Substitutions in an antibody Fv modelled against Veg protein

The target, Veg protein from Bacillota: MEKNRTLASIKRDLEGHVGEKVTLRANGGRKKILVNNGVLEGVYPSIFVVRLESDTQRTVTYSYSDVLTKTVQLYFAG

The starting Fv: VH: EVKLEESGGGLVQPGGSMKLSCVASGITFSKSWMSWVRQSPEKGLEWVAEIKTKATDYATHYAASVKGRFTISRDDSKSSVYLQMNNLRPEDTGIYYCTTPRPGGGELAYWGQGTSLTVSS VL: DIVLTQSPASLAVSLGQRATISCRASESLGPRSSGLMNWFQQRPGQPPKLLIYALSNLESGVPARFSGSGSGTDFSLNIHPMEEDDTAMYFCQQILQLPYTFGGGTKLEIK

Predicted complex (target, then binder):
């Protein structure tokens, strides 16, 4: 059985990390990688939410397909 | 079963102080973010403060109306969260709820019954 | 701060009919953030009870006759069919940015 990364499996993996510090890496275009630090604040049925360290009043949201396609990558320091 | 029990409310004069407590059971308290939400007839429901966990260095956030006067704290060994309220004003009058999200999410699924605070001369 | 304006302030609905409660945000919650609206029910003498989270997801134990929808600045809670048990106050809440804010509430009762 080949492991399939699914939207559901991505969501399940992230659920275990709610409340943890996370580093987001996103392709910013023109060979630029954008790196942001924050906290994984919530994992919801269609989206997840990261609160930015650089502006703690603000959040960014992503879909699980954004993770699947590697439009955004998440790294948890533990 | 998750239970949140607030205590410490009462009658206090303007300028006075009060400390609220909330004890939790049925959750992994050390990994749970904790919040206070208050309610009054005049202002409705207002988020007051939150305190996070060790994973985020116990970060705290406050509503502008209480910042500098209120301090949220926690004691993980007692599964308790506290709200120290100083320089109280009549507009702080209300029912104060202890709240926490469901594990794995950020929505406030669990609420205590509330404790009443009246600030009046 | 994001201000949430609920309408109507009070609503009476006949049994079996549809109740619709609106919540308008002072700023767009955005396409990526459209799922950050929650709805609460509050009966007299009780704390708020979560009904709908992240726009349209039913909290466990909430009947399917409750539904949430919306995007941008315009959100609604629908109850169909209306039942006697649904007499309560209802509040919307955004969790896009701090401070989290609630709507002013809507009193729903049987006509």
């Amino acid at each position: 059985m080949e492991k399939n990364r699914t939207l559901a499996s991505i969501k399940r993996d992230l659920e275990g990390h709610v409340g943890e510090k996370v580093t987001l890496r996103a392709n910013g275009g023109r060979k630029k990688i954008l790196v942001n630090n924050g906290v994984l604040e919530g994992v919801y049925p269609s989206i997840f939410v990261v609160r930015l360290e650089s502006d703690t009043q603000r959040t960014v949201t992503y879909s699980y397909s954004d993770v699947l396609t590697k439009t955004v990558q998440l790294y948890f320091a533990g | 079963e998750v239970k949140l029990e607030e205590s410490g409310g009462g009658l206090v004069q303007p300028g006075g102080s009060m400390k609220l407590s909330c004890v939790a059971s049925g959750i992994t308290f050390s990994k749970s973010w904790m919040s206070w939400v208050r309610q009054s007839p005049e202002k409705g429901l207002e988020w007051v403060a939150e305190i996070k966990t060790k994973a985020t260095d116990y970060a705290t956030h406050y509503a502008a109306s209480v910042k500098g006067r209120f301090t949220i704290s926690r004691d993980d060994s007692k599964s308790s969260v506290y709200l120290q309220m100083n320089n109280l004003r009549p507009e702080d009058t209300g029912i104060y709820y202890c709240t926490t999200p469901r594990p794995g999410g950020g929505e406030l699924a669990y609420w205590g019954q509330g404790t009443s605070l009246t600030v009046s001369s | 701060d994001i201000v949430l304006t609920q309408s109507p302030a009070s609503l009476a609905v006949s049994l079996g009919q549809r109740a619709t409660i609106s919540c308008r945000a002072s700023e767009s919650l955005g396409p990526r953030s459209s799922g950050l609206m929650n709805w609460f029910q509050q009966r007299p003498g009780q704390p708020p009870k979560l009904l709908i989270y992240a726009l349209s997801n039913l909290e466990s134990g909430v009947p399917a006759r409750f539904s949430g929808s919306g995007s941008g600045t315009d959100f609604s809670l629908n109850i169909h069919p209306m039942e006697e048990d649904d007499t309560a106050m209802y509040f919307c809440q955004q969790i896009l940015q701090l401070p989290y804010t609630f709507g002013g509430g809507t009193k729903l009762e049987i006509k």

In the starting model, VH met the target's Gly19, Lys21, Val39 and Glu41. VL covered a hydrophobic patch of Tyr44, Pro45, Ile47 and Val49 and reached Glu41 and the strand residues Arg51, Thr59 and Thr61. Below, binder residues are marked VH or VL, and unmarked residues are the target's. Numbering runs sequentially along each chain rather than following an antibody scheme.

Every structure and outcome here is a model's prediction about the interface, not a laboratory measurement. Each variant was made from the running best and compared with it.

The first variant was VH p.Asp57Tyr + VL p.Arg32Ser. VH Asp57 had formed a salt bridge with Lys21, while VL Arg32 lay against Thr61. The pair ranked lower, and the model could not place it reliably. Removing either charged side chain may have been responsible.

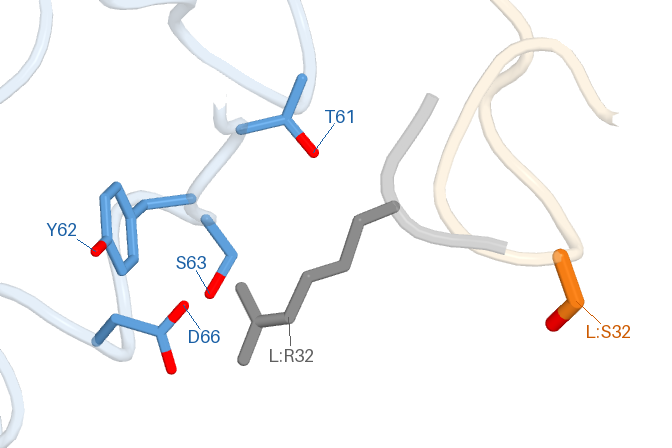
VL p.Arg32Ser laid onto the earlier pose near Thr61, Tyr62, Ser63 and Asp66, with the old side chain gray, the new one orange and the target's residues blue. Only one of the repeated predictions is pictured each time, with dashes for its possible hydrogen bonds; a bond that most other predictions lack is treated as absent in the text.

VL p.Asn57Ser shortened a CDR-L2 residue resting on Pro45. The ranking was essentially unchanged, so the starting design stayed. Serine only grazed the proline, suggesting that this contact contributed little.

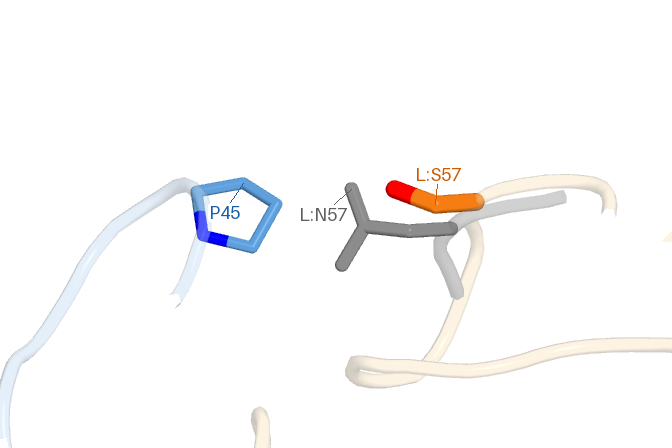
VL p.Asn57Ser beside Pro45.

VL p.Leu96Asp put an acid in CDR-L3, where the leucine's backbone had hydrogen-bonded to Thr59. It was predicted to boost binding and became the running best. The aspartate formed a salt bridge with Arg58, hydrogen bonds with Thr59 and a backbone bond to Arg51. VL Glu27 and VL Ser28 also engaged Arg58, although VH Lys52 lost a salt bridge with Glu41. A closer fit along this stretch of the target probably mattered, perhaps more than the charge itself.

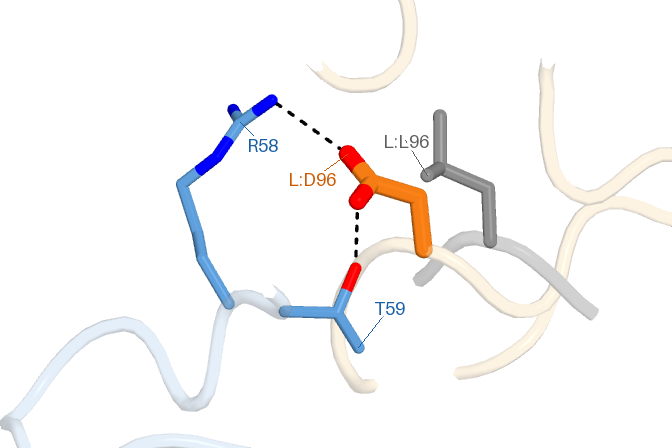
VL p.Leu96Asp with Arg58 and Thr59.

VL p.Gly30Asp added an acid in CDR-L1, at a glycine that just brushed Arg58. This variant ranked far lower and had no dependable binding mode. Despite the nearby positive charge, the loop may have needed glycine's small size or backbone freedom.

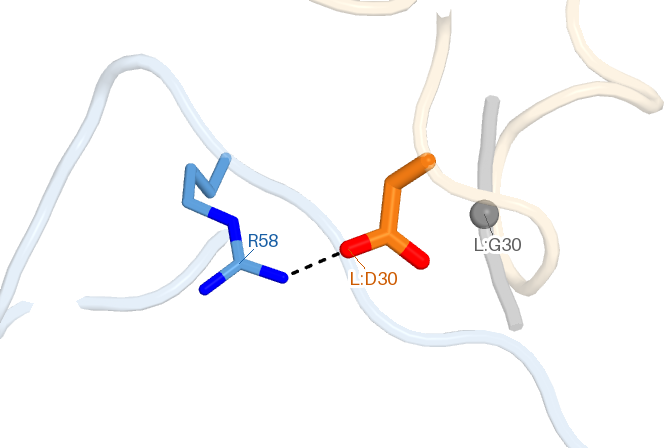
VL p.Gly30Asp near Arg58.

In CDR-H3, VH p.Gly106Phe replaced a glycine whose backbone bonded to Tyr44. The result was about level and was not kept. The ring settled against Glu41, Tyr44 and Val49, the backbone bond survived, and VH Lys52 and VH Glu107 gained polar contacts. Why these additions brought no benefit was unclear.

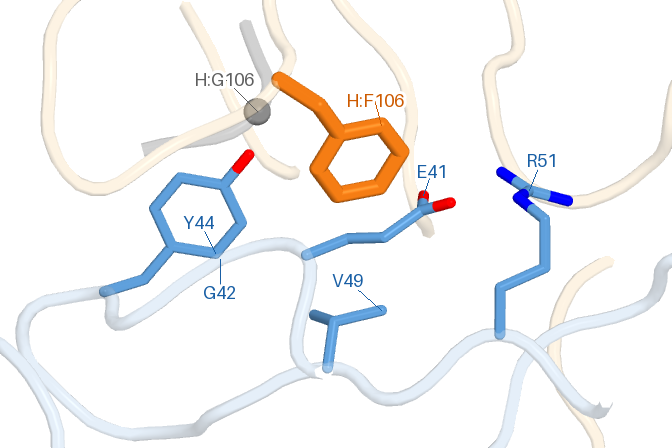
VH p.Gly106Phe among Glu41, Tyr44 and Val49.

VL p.Arg32Ser was then tried alone, with the arginine now in a salt bridge to Asp66. Predicted binding diminished sharply, and no trustworthy pose emerged. A long, positive side chain seemed important here, although the particular salt bridge need not have been.

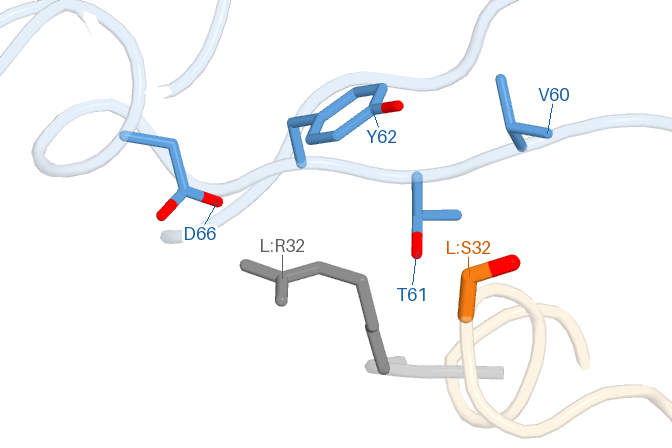
VL p.Arg32Ser near Thr61, Tyr62 and Asp66.

Next came VH p.Trp33His + VL p.Ile95Glu. The tryptophan had covered Gly19, Val39 and Glu41, and the isoleucine's backbone had bonded to Arg51. The variant ranked much lower, with its position on the target unresolved. A smaller ring could have left Val39 uncovered, or the new acid could have disturbed CDR-L3.

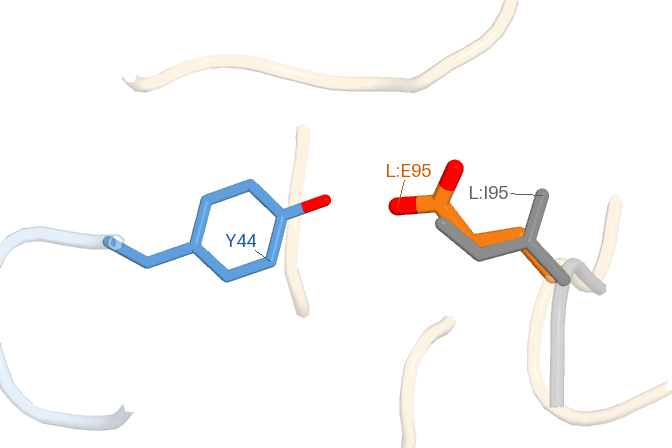
VL p.Ile95Glu laid onto the earlier pose near Tyr44.

VH p.Trp33His + VL p.Ile95Val altered the same contacts, this time keeping VL position 95 hydrophobic. It too ranked far lower and could not be placed with confidence. Because valine is a mild change, suspicion fell on the shared loss of tryptophan, though that substitution was never tested alone.

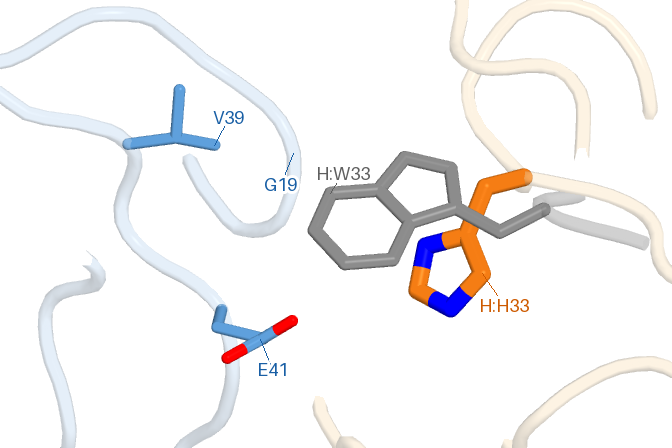
VH p.Trp33His with Gly19, Val39 and Glu41.

VH p.Gly106Trp + VL p.Tyr100Gln changed the glycine bonded to Tyr44 and a tyrosine that hydrogen-bonded to Glu41 and leaned on Arg51. Together they were predicted to diminish binding greatly, leaving the pose uncertain. Phenylalanine had fitted at VH position 106, but tryptophan may have been too large, or the VL aromatic ring may have been needed.

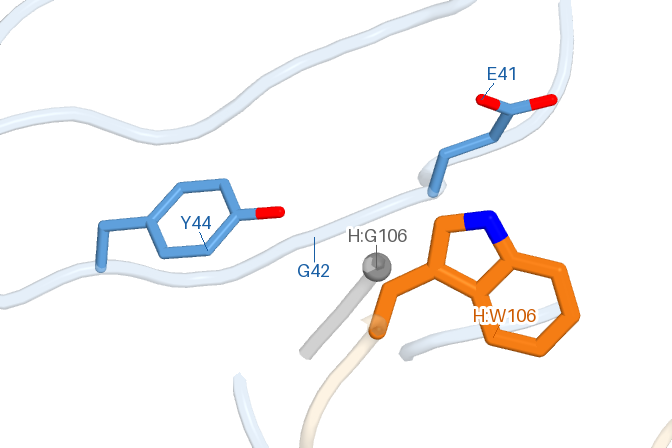
VH p.Gly106Trp near Glu41, Gly42 and Tyr44.

VH p.Lys52Arg + VH p.Pro101Lys replaced residues that had no consistent contact with the target at this stage. The pair ranked higher and was carried forward. VH Arg52 made a salt bridge with Glu41, despite lying near the positive Arg51, and VH Lys101 skimmed Glu41. Better charge pairing around this glutamate was a plausible cause, but the credit could not be divided.

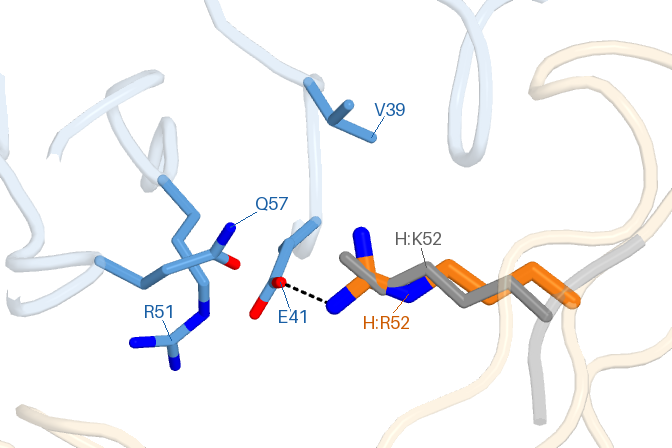
VH p.Lys52Arg with Val39, Glu41 and Arg51.

In VL p.Ser33Gly + VL p.Leu98Lys, the serine had touched Thr61, and the leucine had lain against Arg51 and Gln57. Predicted binding diminished. The glycine made no lasting contact, VL Arg32 lost interactions with Thr61 and Tyr62, and the lysine brought its positive charge beside Arg51. Repulsion, a looser CDR-L1 or both may have outweighed a regained bond from VL Tyr100 to Glu41.

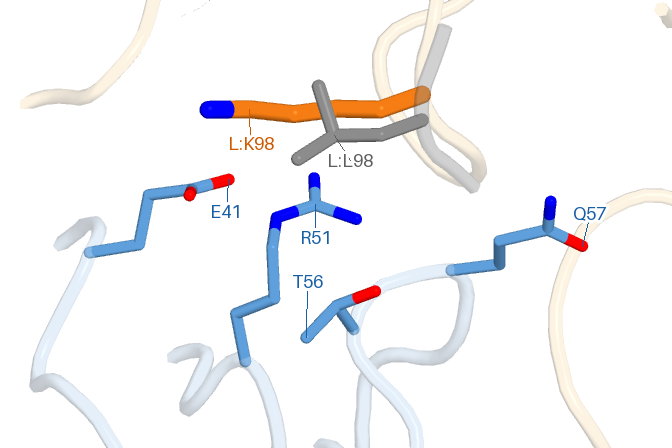
VL p.Leu98Lys near Arg51, Thr56 and Gln57.

VH p.Arg52Tyr + VH p.Ala55Lys exchanged the arginine paired with Glu41 and an alanine lightly touching Gly19, Glu20 and Lys21. This combination ranked lower. The tyrosine rested on Val39 and the lysine paired with Glu20, but the salt bridges from VH Arg52 to Glu41 and from VH Asp57 to Lys21 were gone. The new contacts apparently did not make up for them.

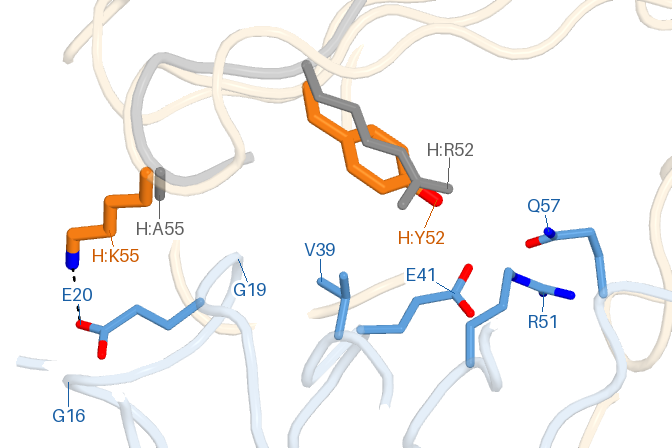
VH p.Arg52Tyr + VH p.Ala55Lys near Glu20, Val39 and Glu41.

VL p.Ser33Glu + VL p.Asn57Ala changed residues lying against Thr61 and Pro45, respectively. The variant was predicted to diminish binding. Alanine still met Pro45, whereas glutamate found no stable partner and VL Arg32 left Tyr62. Since VL position 57 had tolerated serine, the CDR-L1 substitution was the likelier cause.

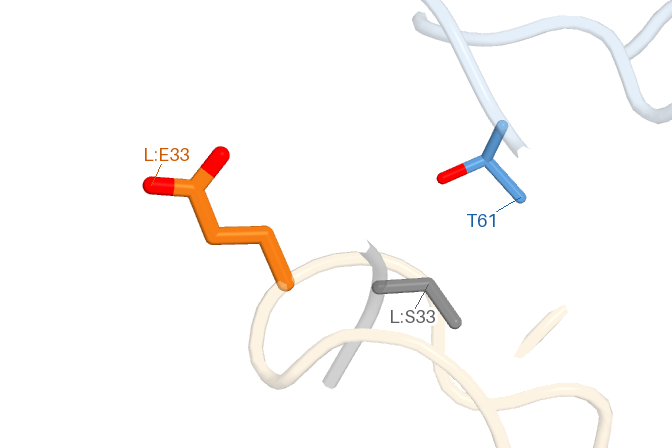
VL p.Ser33Glu beside Thr61.

VL p.Tyr100Phe removed the hydroxyl from a ring by then only in glancing contact with Glu41 and Arg51. The ranking hardly moved, and tyrosine was retained. Phenylalanine sat against Arg51, while VL Arg32 lost Tyr62 and Asp66, and VL Leu36 lost Thr59. The hydroxyl appeared dispensable.

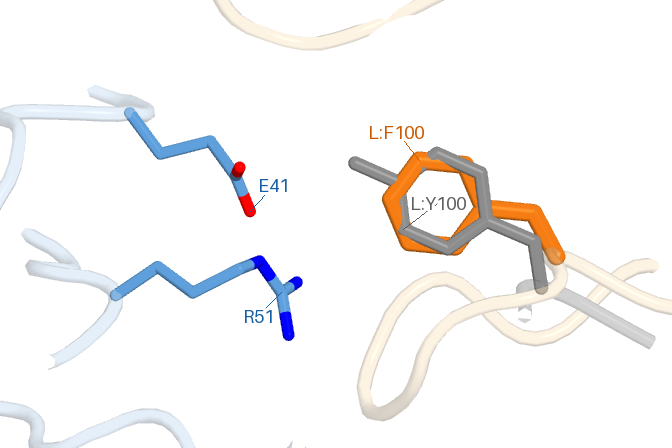
VL p.Tyr100Phe with Glu41 and Arg51.

VL p.Arg32Lys replaced an arginine that hydrogen-bonded with Thr61, lay on Tyr62 and paired with Asp66. It ranked about the same, leaving the running best unchanged. Lysine bonded to Thr61 through its backbone but lacked the other contacts. Set beside the serine result, this suggested that length or positive charge mattered more than the Asp66 salt bridge.

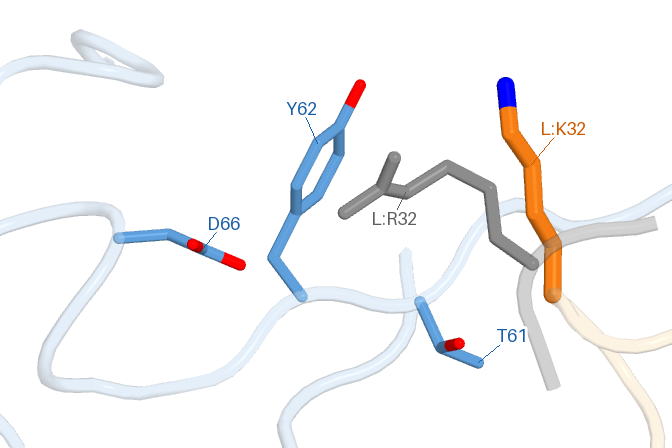
VL p.Arg32Lys with Thr61, Tyr62 and Asp66.

VH p.Gly106Pro + VL p.Asp96Leu changed a glycine now just skirting Tyr44 and reverted the aspartate, which bonded to Arg51 and Thr59. The pair was predicted to boost binding and became the running best. Proline lay against Glu41, and leucine kept the backbone bonds while resting on Arg58. VH Glu107 gained contact with Tyr44 and VL Gln97 bonded to Arg58, though VL Arg32 lost contacts with Thr61 and Tyr62. Proline may have stiffened CDR-H3, but neither substitution was isolated here. Evidently the CDR-L3 backbone bonds did not require an acid.

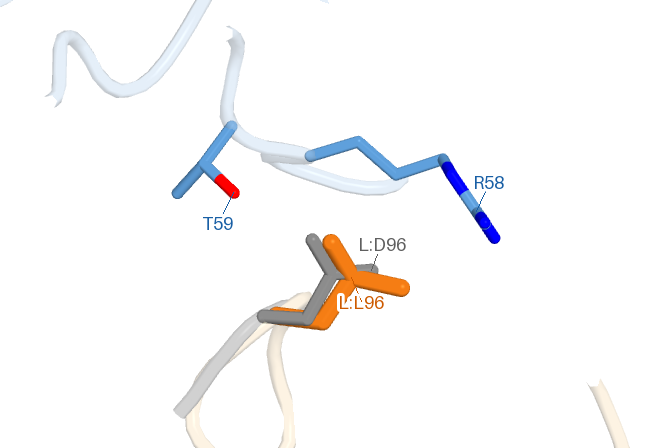
VL p.Asp96Leu with Arg58 and Thr59.

VH p.Arg102Lys + VL p.Leu98Phe altered an arginine at the edge of Tyr44 and a leucine that touched Gln57 and shared a backbone bond with Thr56. The variant ranked far lower. Lysine had no persistent contact, and phenylalanine met Arg51 instead of Thr56 and Gln57. VH Glu107 lost its packing against Tyr44, and VL Gln97 its bond to Arg58. Either CDR3 loop may have been pushed out of place.

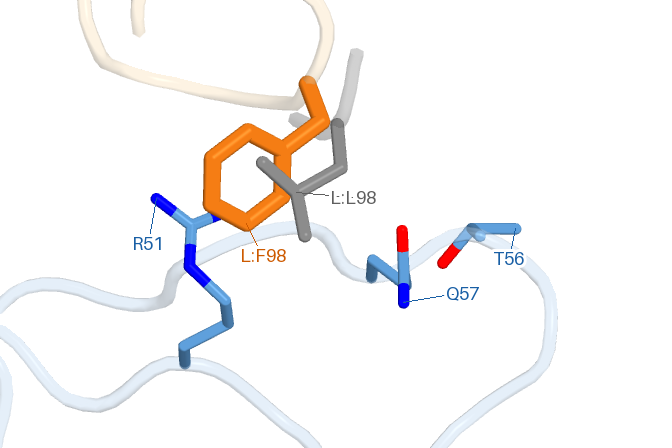
VL p.Leu98Phe near Arg51, Thr56 and Gln57.

VL p.Glu27Phe + VL p.Ala54Glu replaced a glutamate paired with Arg58 and an alanine set against Tyr44. Predicted binding diminished steeply, and the model found no convincing complex. Losing the salt bridge, crowding a charge into the hydrophobic patch, or both could have explained this.

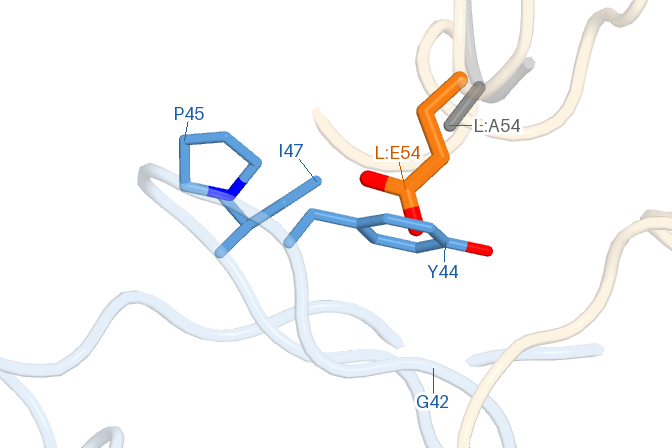
VL p.Ala54Glu laid onto the earlier pose near Tyr44, Pro45 and Ile47.

The best design overall carried VH p.Lys52Arg + VH p.Pro101Lys + VH p.Gly106Pro, with VL back at its original sequence. It ranked far higher than the start, and its interface was predicted with confidence.

The final Fv: VH: EVKLEESGGGLVQPGGSMKLSCVASGITFSKSWMSWVRQSPEKGLEWVAEIRTKATDYATHYAASVKGRFTISRDDSKSSVYLQMNNLRPEDTGIYYCTTKRPGGPELAYWGQGTSLTVSS VL: DIVLTQSPASLAVSLGQRATISCRASESLGPRSSGLMNWFQQRPGQPPKLLIYALSNLESGVPARFSGSGSGTDFSLNIHPMEEDDTAMYFCQQILQLPYTFGGGTKLEIK

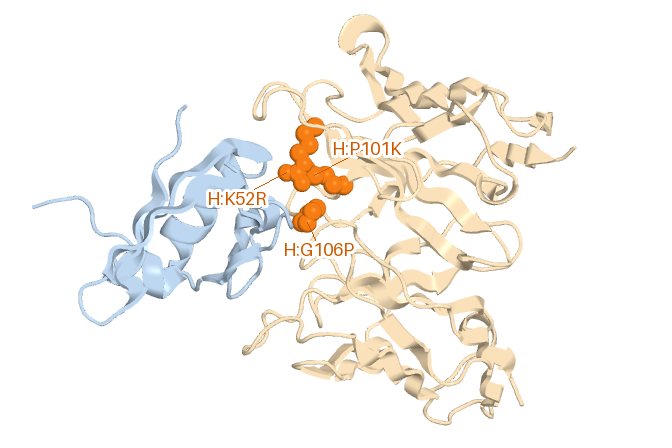
The final complex, with the target pale blue, the binder pale orange and the side chains that differ from the start as orange spheres.

Around Val39 and Glu41, the predictions favored a broad aromatic at VH Trp33, a positive partner at VH Arg52 and a compact ring at VH Pro106, with the acidic VH Asp57 facing Lys21. At Tyr44 they favored close contact from the small VL Ala54, the aromatic VL Tyr53 and the hydrogen-bonding VH Glu107. Along Arg51 and Thr56 to Thr59, they favored backbone bonds from VL Ile95, VL Leu96 and VL Leu98, with the acidic VL Glu27 and polar VL Gln97 holding Arg58. Much of this rested on paired substitutions or modelled contacts alone.

The clearest things to avoid, by these predictions, were aspartate at VL Gly30 and serine at VL Arg32, where a long basic residue was preferred even though it made no steady contact in the final model. Paired substitutions also argued for keeping VL Ser33, VL Leu98 and an aromatic at VL position 100, and against shrinking VH Trp33 or placing a charge at VL Ala54.